# Shaping a minibinder against GhoS

The starting design is a 91-residue minibinder that lays its first strand against a strand of the target, the endoribonuclease GhoS from Salmonella newport. Its loops and second helix meet the surface on either side. Every structure and binding outcome here is a computed prediction, with no affinity experiment behind it.

Target sequence: MSCESVSGKRKSRAVAQPVNGCQITSGGVFPASDIVKFPEITNQMGLFMTKFTVRVELHAATADDYEELHNKMKRKGFKRTLSNGEGISYQLPDAEYSYSGDITRKEVLRKAYDAAETVKEDPAILVTESAGRSWRGLNKS

Starting binder sequence: QGYGANIELYEDGDEYIIEVSLFNDDKEKAKEAVEKLAKDVVEKFGLKEEPVVQPDPSEPDWYLLTIRVKENVEKIVKFLNKKVKELEKSQ

Predicted complex (target, then binder):
Amino acid sequence: MSCESVSGKRKSRAVAQPVNGCQITSGGVFPASDIVKFPEITNQMGLFMTKFTVRVELHAATADDYEELHNKMKRKGFKRTLSNGEGISYQLPDAEYSYSGDITRKEVLRKAYDAAETVKEDPAILVTESAGRSWRGLNKS
Amino acid sequence: QGYGANIELYEDGDEYIIEVSLFNDDKEKAKEAVEKLAKDVVEKFGLKEEPVVQPDPSEPDWYLLTIRVKENVEKIVKFLNKKVKELEKSQ
Repeated sequence: MSCESVSGKRKSRAVAQPVNGCQITSGGVFPASDIVKFPEITNQMGLFMTKFTVRVELHAATADDYEELHNKMKRKGFKRTLSNGEGISYQLPDAEYSYSGDITRKEVLRKAYDAAETVKEDPAILVTESAGRSWRGLNKS
Repeated sequence: QGYGANIELYEDGDEYIIEVSLFNDDKEKAKEAVEKLAKDVVEKFGLKEEPVVQPDPSEPDWYLLTIRVKENVEKIVKFLNKKVKELEKSQ
């Protein structure tokens, strides 16, 4: 059963549109044989847009301290949500954050540290440059 | 005191969706900054589709700029990254 994957639509998200007798083949009307992805764009996108997942642990901290952390982190541009790219956002686990920008992992760590240390001294922070993220069991925002 | 800023990029078929979210303790400043970014990007790149400006539905107190484009995505992202860095440093 061949499904219409329509490219070129202006604002509408292109959706697979099954038709009678449609057989799903390799994800639509594109030849699946080769690099349809954009190797140069991917490299350039990585150079100009890097996604990070950041985990912060405050030691000997209360729930109020973590609320203060969230406020301090947002002032530095850290979000507590992930988007699935389809307009739906999900809440990250407590004290995990998303950051995206033209910035190095080391600079993201400094931003996170500058925020977290104002709440509790000597926070533990892990910054991961994310090649991708998958999740289950997160609440919709 | 500067702005908190986040830029995200998504693919939607043959389009790219660029989202810029800004936070400021003064909510009106965040709104004005997003509105200015929207105007600036339209003027610089001659966008056919108007960017959407709204309060960020998933992050309380942030304002969101959404841009849909088929072309010039790298140049637009570079422009926005530069503007965001300037906003992060503003008083």

The binder's I7 makes backbone hydrogen bonds with target S100. Its F23, D25 and W62 gather around the target helix carrying K74 and R75, while D56 and E59 meet target K79. Binder helix 2 reaches target F48, D102 and K111.

Each candidate is one edit to the incumbent, the best design so far, and is compared with it.

## The aromatic contacts and their surroundings

Binder Y10, on strand 1, rests against target S83 and G85. Does Y10W tend to improve or spoil binding?

Prediction: It seems to do neither. Tryptophan keeps those neighbours and reaches target I41 and N84, but touching more surface brings no clear advantage. The starting design remains the incumbent.

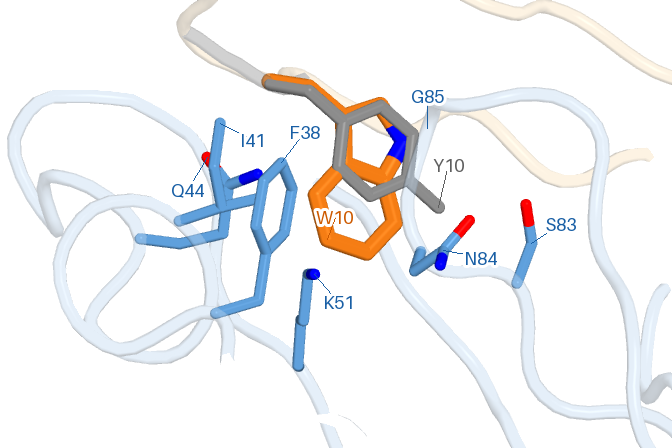
Y10W near target I41, S83, N84 and G85, with the old binder overlaid on the new pose, the old side chain gray, the new one orange and target residues blue. Throughout, dashed lines are the polar contacts of just the one model drawn; only those that persist from model to model count as bonds in the text.

Binder F23, on strand 2, lies against target K74 and R75. Say we engineer F23R. Gain, loss or no real change?

Prediction: A large loss, and the complex can no longer be modelled reliably. Lysine and arginine have long hydrocarbon stems on which a ring can rest. The edit probably sacrifices that fit while bringing positive charge to an already positive patch.

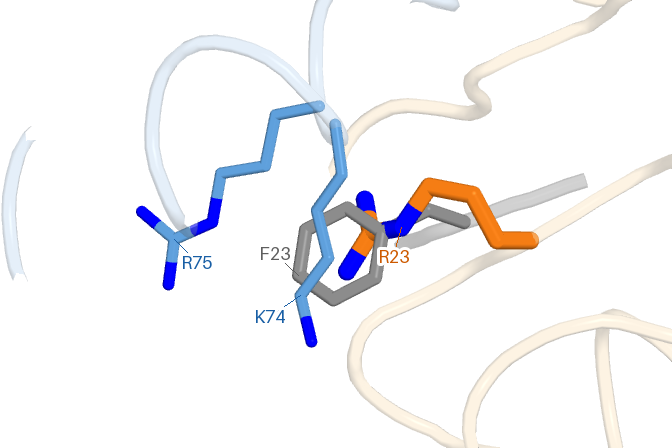
F23R beside target K74 and R75.

Binder W62 sits in a loop, touching target K74, G77, F78 and K79. Is binding lower or higher after W62Q?

Prediction: Lower. Glutamine retains only K74. Elsewhere, binder D25 loses its close fit against target R75, and binder E59 loses its fit against K79 and its hydrogen bond to the R80 backbone. The broad tryptophan ring may steady this whole neighbourhood.

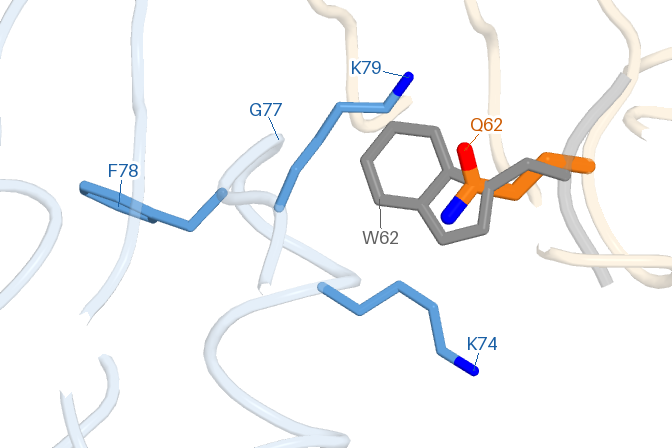
W62Q with target K74, G77, F78 and K79.

On binder helix 2, K78 leans on target F48. Would K78E tend to help binding or harm it?

Prediction: Apparently neither. Glutamate still meets F48 despite the reversed charge, suggesting that this contact uses the side chain's carbon stem more than its tip. The incumbent keeps K78.

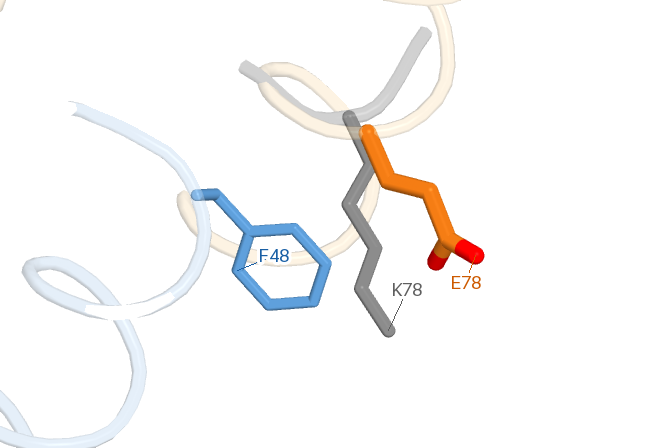
K78E next to target F48.

The binder's loop residue D25 nestles against target R75 and forms a salt bridge with it. Suppose we make D25W: gain, loss or little change?

Prediction: Loss. No dependable binding arrangement emerges, so the new contacts are unknown. Tryptophan can stack on arginine, but here it removes a complementary charge and adds considerable bulk, either of which could be responsible.

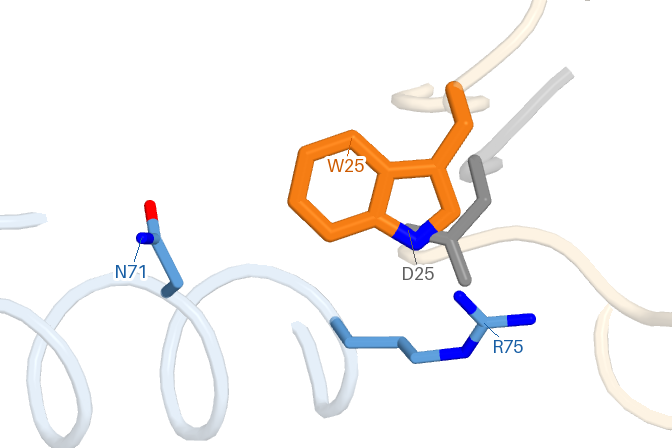
D25W near target N71 and R75.

Return to binder F23 and its seat on target K74 and R75. Is binding weaker or stronger with F23L?

Prediction: Weaker, again with an uncertain placement on the target. Leucine is hydrophobic and uncharged, so repulsion cannot explain both substitutions. The flat aromatic face seems to matter, perhaps through attraction to the nearby positive charges, with arginine's own charge adding a further penalty.

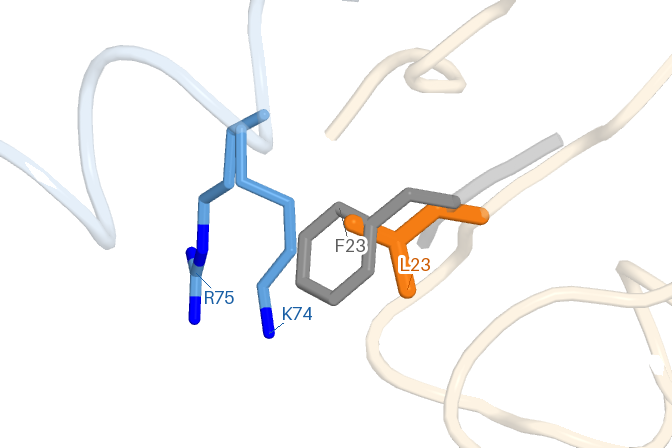
F23L beside target K74 and R75.

## Helix 2 and the first strand

V77, on binder helix 2, only grazes target F48 and M49. Does V77L tend to improve binding or spoil it?

Prediction: It seems to do neither. The longer leucine settles against target L47 and M49. That is a reasonable hydrophobic match, yet it earns no clear benefit, and valine stays.

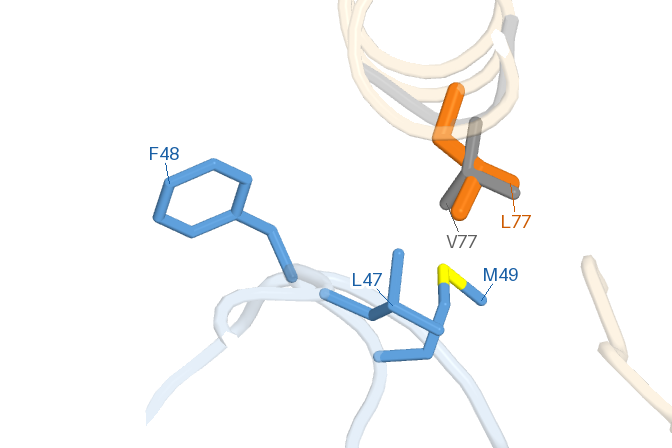
V77L with target L47, F48 and M49.

D12, on binder strand 1, has no consistent partner on the target. Say we introduce D12G. Gain, loss or no real change?

Prediction: No real change. Glycine finds no partner either, and binder N81 gives up its hydrogen bond to the target F48 backbone. Simply removing this side chain appears to offer little, and the edit is set aside.

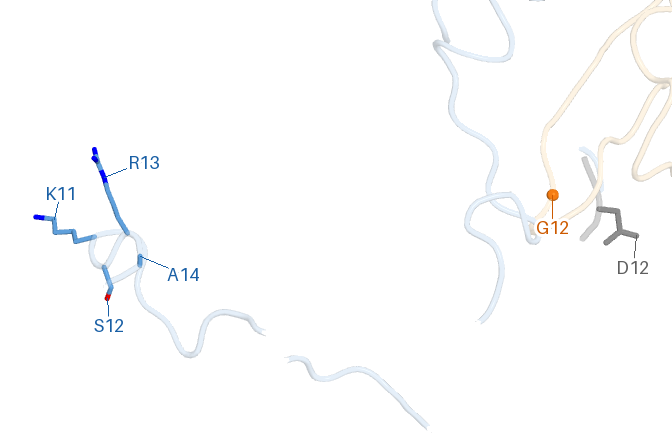
D12G with target K11, S12, R13 and A14.

E74, on binder helix 2, just brushes target F48. Is binding lower or higher after E74A?

Prediction: Neither; essentially the same. Alanine's methyl group fits against F48, but this small nonpolar contact is apparently too little to matter. The starting design is still the incumbent.

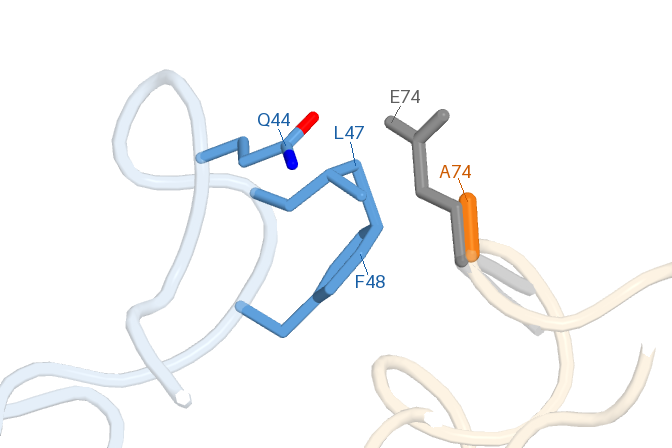
E74A near target Q44, L47 and F48.

Consider binder Y10 again, against target S83 and G85. Would Y10F tend to improve or spoil binding?

Prediction: It tends to improve it. Phenylalanine keeps both contacts and adds target P39 and N84, while binder E19 gains a hydrogen bond to S83. Shedding the hydroxyl may let the ring settle without burying a polar group. Tryptophan, which is larger and has a polar group of its own, offered no such gain. The Y10F design becomes the incumbent.

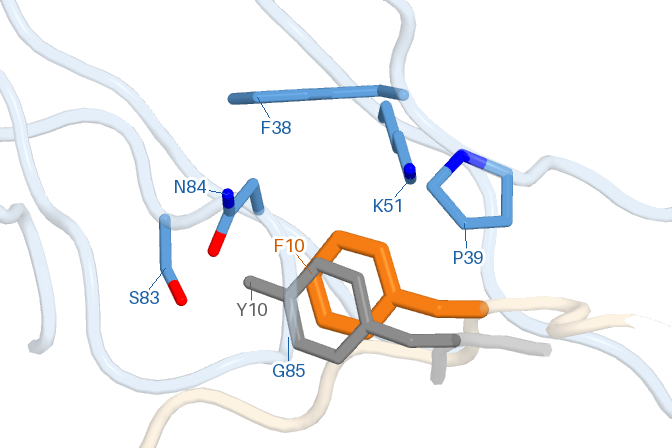
Y10F among target F38, P39, S83, N84 and G85.

In this incumbent, binder D12 lies near the similarly charged target E86. Suppose we make D12E. Gain, loss or much the same?

Prediction: Much the same. The longer acid still faces E86, so any repulsion presumably persists. Binder L9 picks up target L47 as binder E74 lets go of F48, and the incumbent stands.

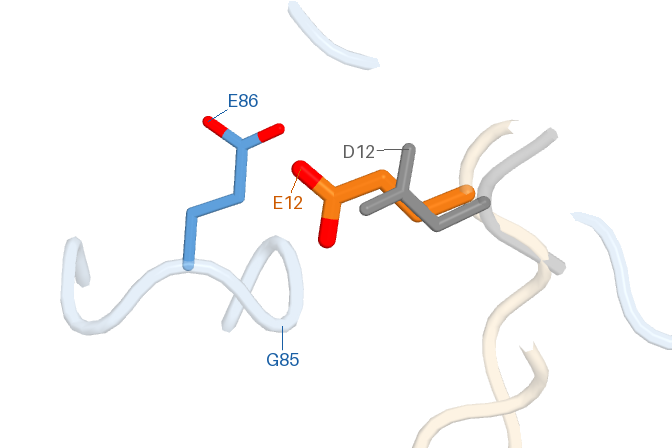
D12E beside target G85 and E86.

## The outer strand and the edges of the interface

R68, on binder strand 4, makes no lasting contact with the target. Is binding lower or higher with R68T?

Prediction: Neither, to any clear degree. Threonine also stays out of contact, although the binder shifts and its K78 comes against target F48. This position seems to lie outside the working interface, and the edit is not kept.

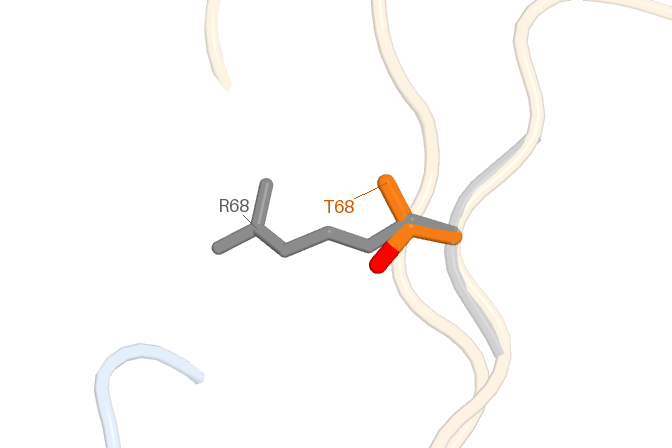
R68T with the old binder overlaid on the new pose and no target residue near enough to draw.

Binder D61, in the loop beside W62, forms a salt bridge with target K74. Does D61N tend to help or hurt binding?

Prediction: It seems to do neither. The bridge disappears, as do binder N6's contact with target K79 and binder S58's hydrogen bond to target S89. Meanwhile, binder E8 gains a salt bridge with target K51. These changes may offset one another, and D61 stays.

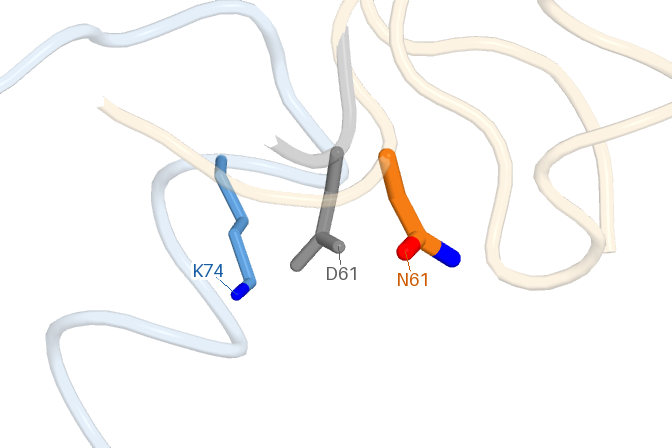
D61N next to target K74.

Binder D12 still faces the negative charge of target E86. Say we engineer D12Y. Gain, loss or no real change?

Prediction: Gain. Tyrosine lies against target P39 and E86 and hydrogen-bonds to the N84 backbone. Glycine also removed the charge, though in the starting design, and did not help, so these added contacts are the likelier explanation. The incumbent now carries Y10F and D12Y.

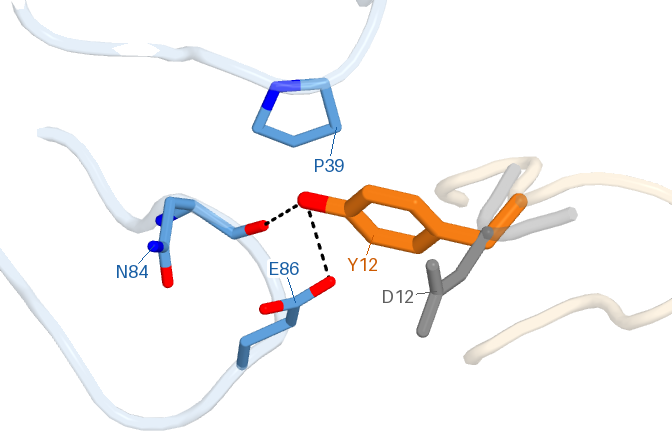
D12Y with target P39, N84 and E86.

Binder E74 now has no stable contact across the interface. Is binding weaker or stronger after E74R?

Prediction: Neither; about the same. Arginine reaches target L47, and binder E88 gains a hydrogen bond to target Y99. With acidic, small and basic residues faring alike, position 74 appears permissive. The incumbent is unchanged.

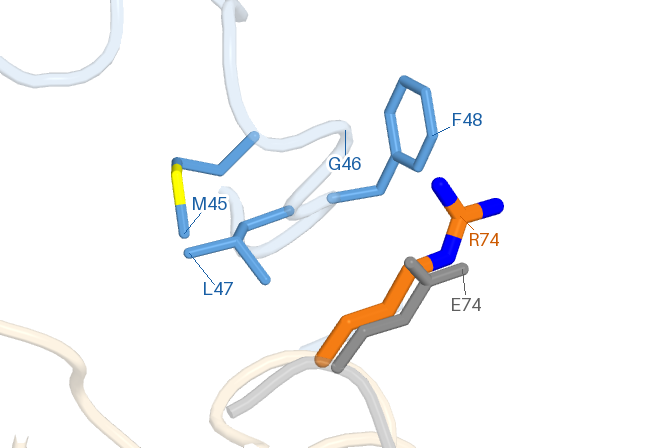
E74R near target M45, G46, L47 and F48.

In the incumbent, the binder's loop residue S58 touches target T81 and hydrogen-bonds to it. Would S58G tend to improve or spoil binding?

Prediction: It tends to improve it. Glycine only skims target T81, S89 and S141, and binder S21 loses a hydrogen bond to target K79, so the contacts do not explain the gain. Perhaps glycine lets the loop adopt a more comfortable shape. S58G joins Y10F and D12Y in the incumbent.

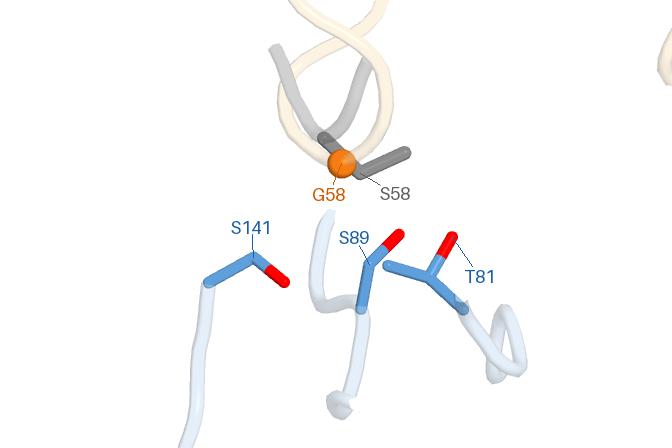
S58G with target T81, S89 and S141.

Binder W62 still spans target K74, G77, F78 and K79. Suppose we make W62H: gain, loss or little change?

Prediction: Loss. Like glutamine, histidine holds on to K74 alone, and a new hydrogen bond from the binder's A5 backbone to target Y99 does not compensate. A small, polar ring apparently cannot cover the surface that tryptophan does, so W62 stays.

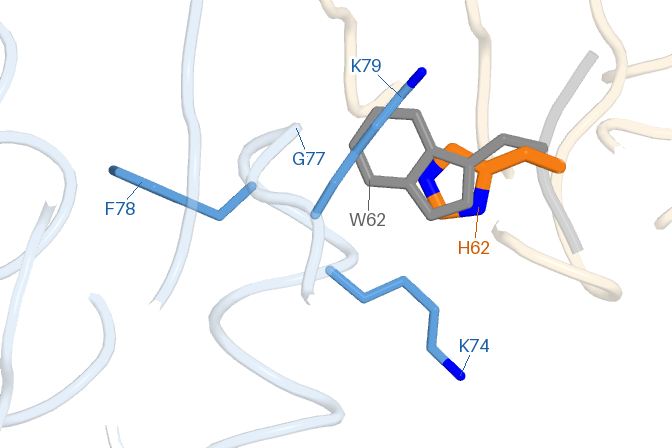
W62H with target K74, G77, F78 and K79.

K85, on binder helix 2, now makes only glancing contact with target D102. Is binding lower or higher after K85R?

Prediction: Neither; essentially the same. Arginine forms a salt bridge with D102, while binder I7 loses a backbone hydrogen bond with target G101. The exchange may be roughly even, and the incumbent keeps lysine.

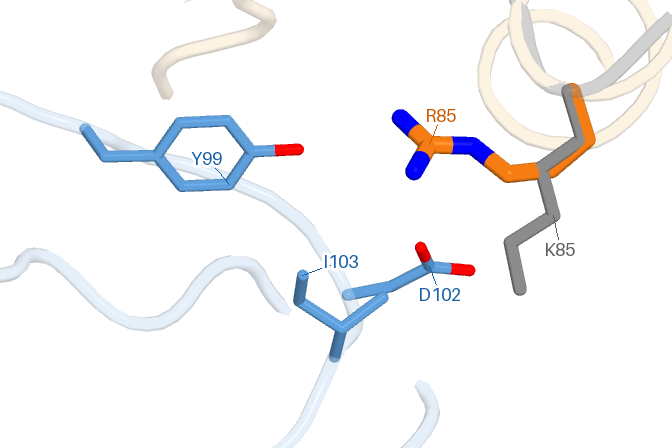
K85R near target Y99, D102 and I103.

## The whole interface

The best design carries Y10F, D12Y and S58G. It is predicted to bind far better than the starting design, and its interface is modelled with confidence.

Final binder sequence: QGYGANIELFEYGDEYIIEVSLFNDDKEKAKEAVEKLAKDVVEKFGLKEEPVVQPDPGEPDWYLLTIRVKENVEKIVKFLNKKVKELEKSQ

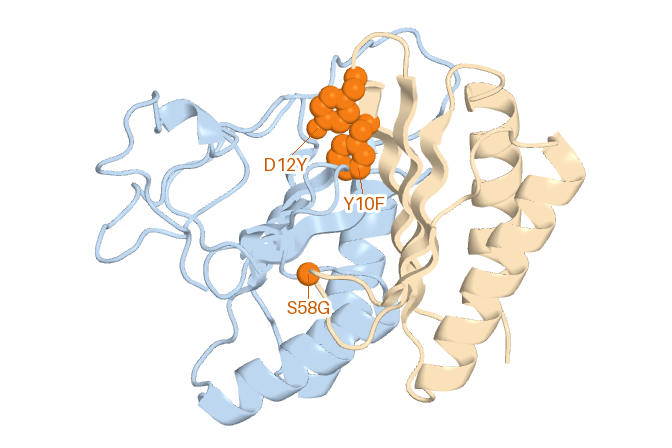
The final complex, with the target pale blue, the binder pale orange and the changes from the start (Y10F, D12Y and S58G) as orange spheres.

What does this target want from a binder? The predictions favor aromatic side chains against the target's stretch from K74 to K79: phenylalanine at binder position 23 and tryptophan at 62. Acidic partners surround them, with binder D25 bridging to target R75, D56 bridging to K79, and E59 hydrogen-bonding to R80 and T81. Of those acids only D25 was varied.

Along strand 1, the modelled interface has binder I7 pairing with the backbone of target S100 and G101, I7 and L9 meeting M49, and E8 bridging to K51 and R133, though none of these binder positions was edited. Beside the target's N84 loop, the predictions favor phenylalanine at binder position 10 and tyrosine at 12. They also favor glycine at 58, for reasons that remain unclear.

The edits predicted to weaken binding, and so the ones to avoid, replace F23 with arginine or leucine, shrink W62 to a polar residue, or swap D25 for bulky tryptophan. Binder helix 2 tolerates the substitutions tried at 74, 77, 78 and 85, but its extra contacts bring no clear predicted gain.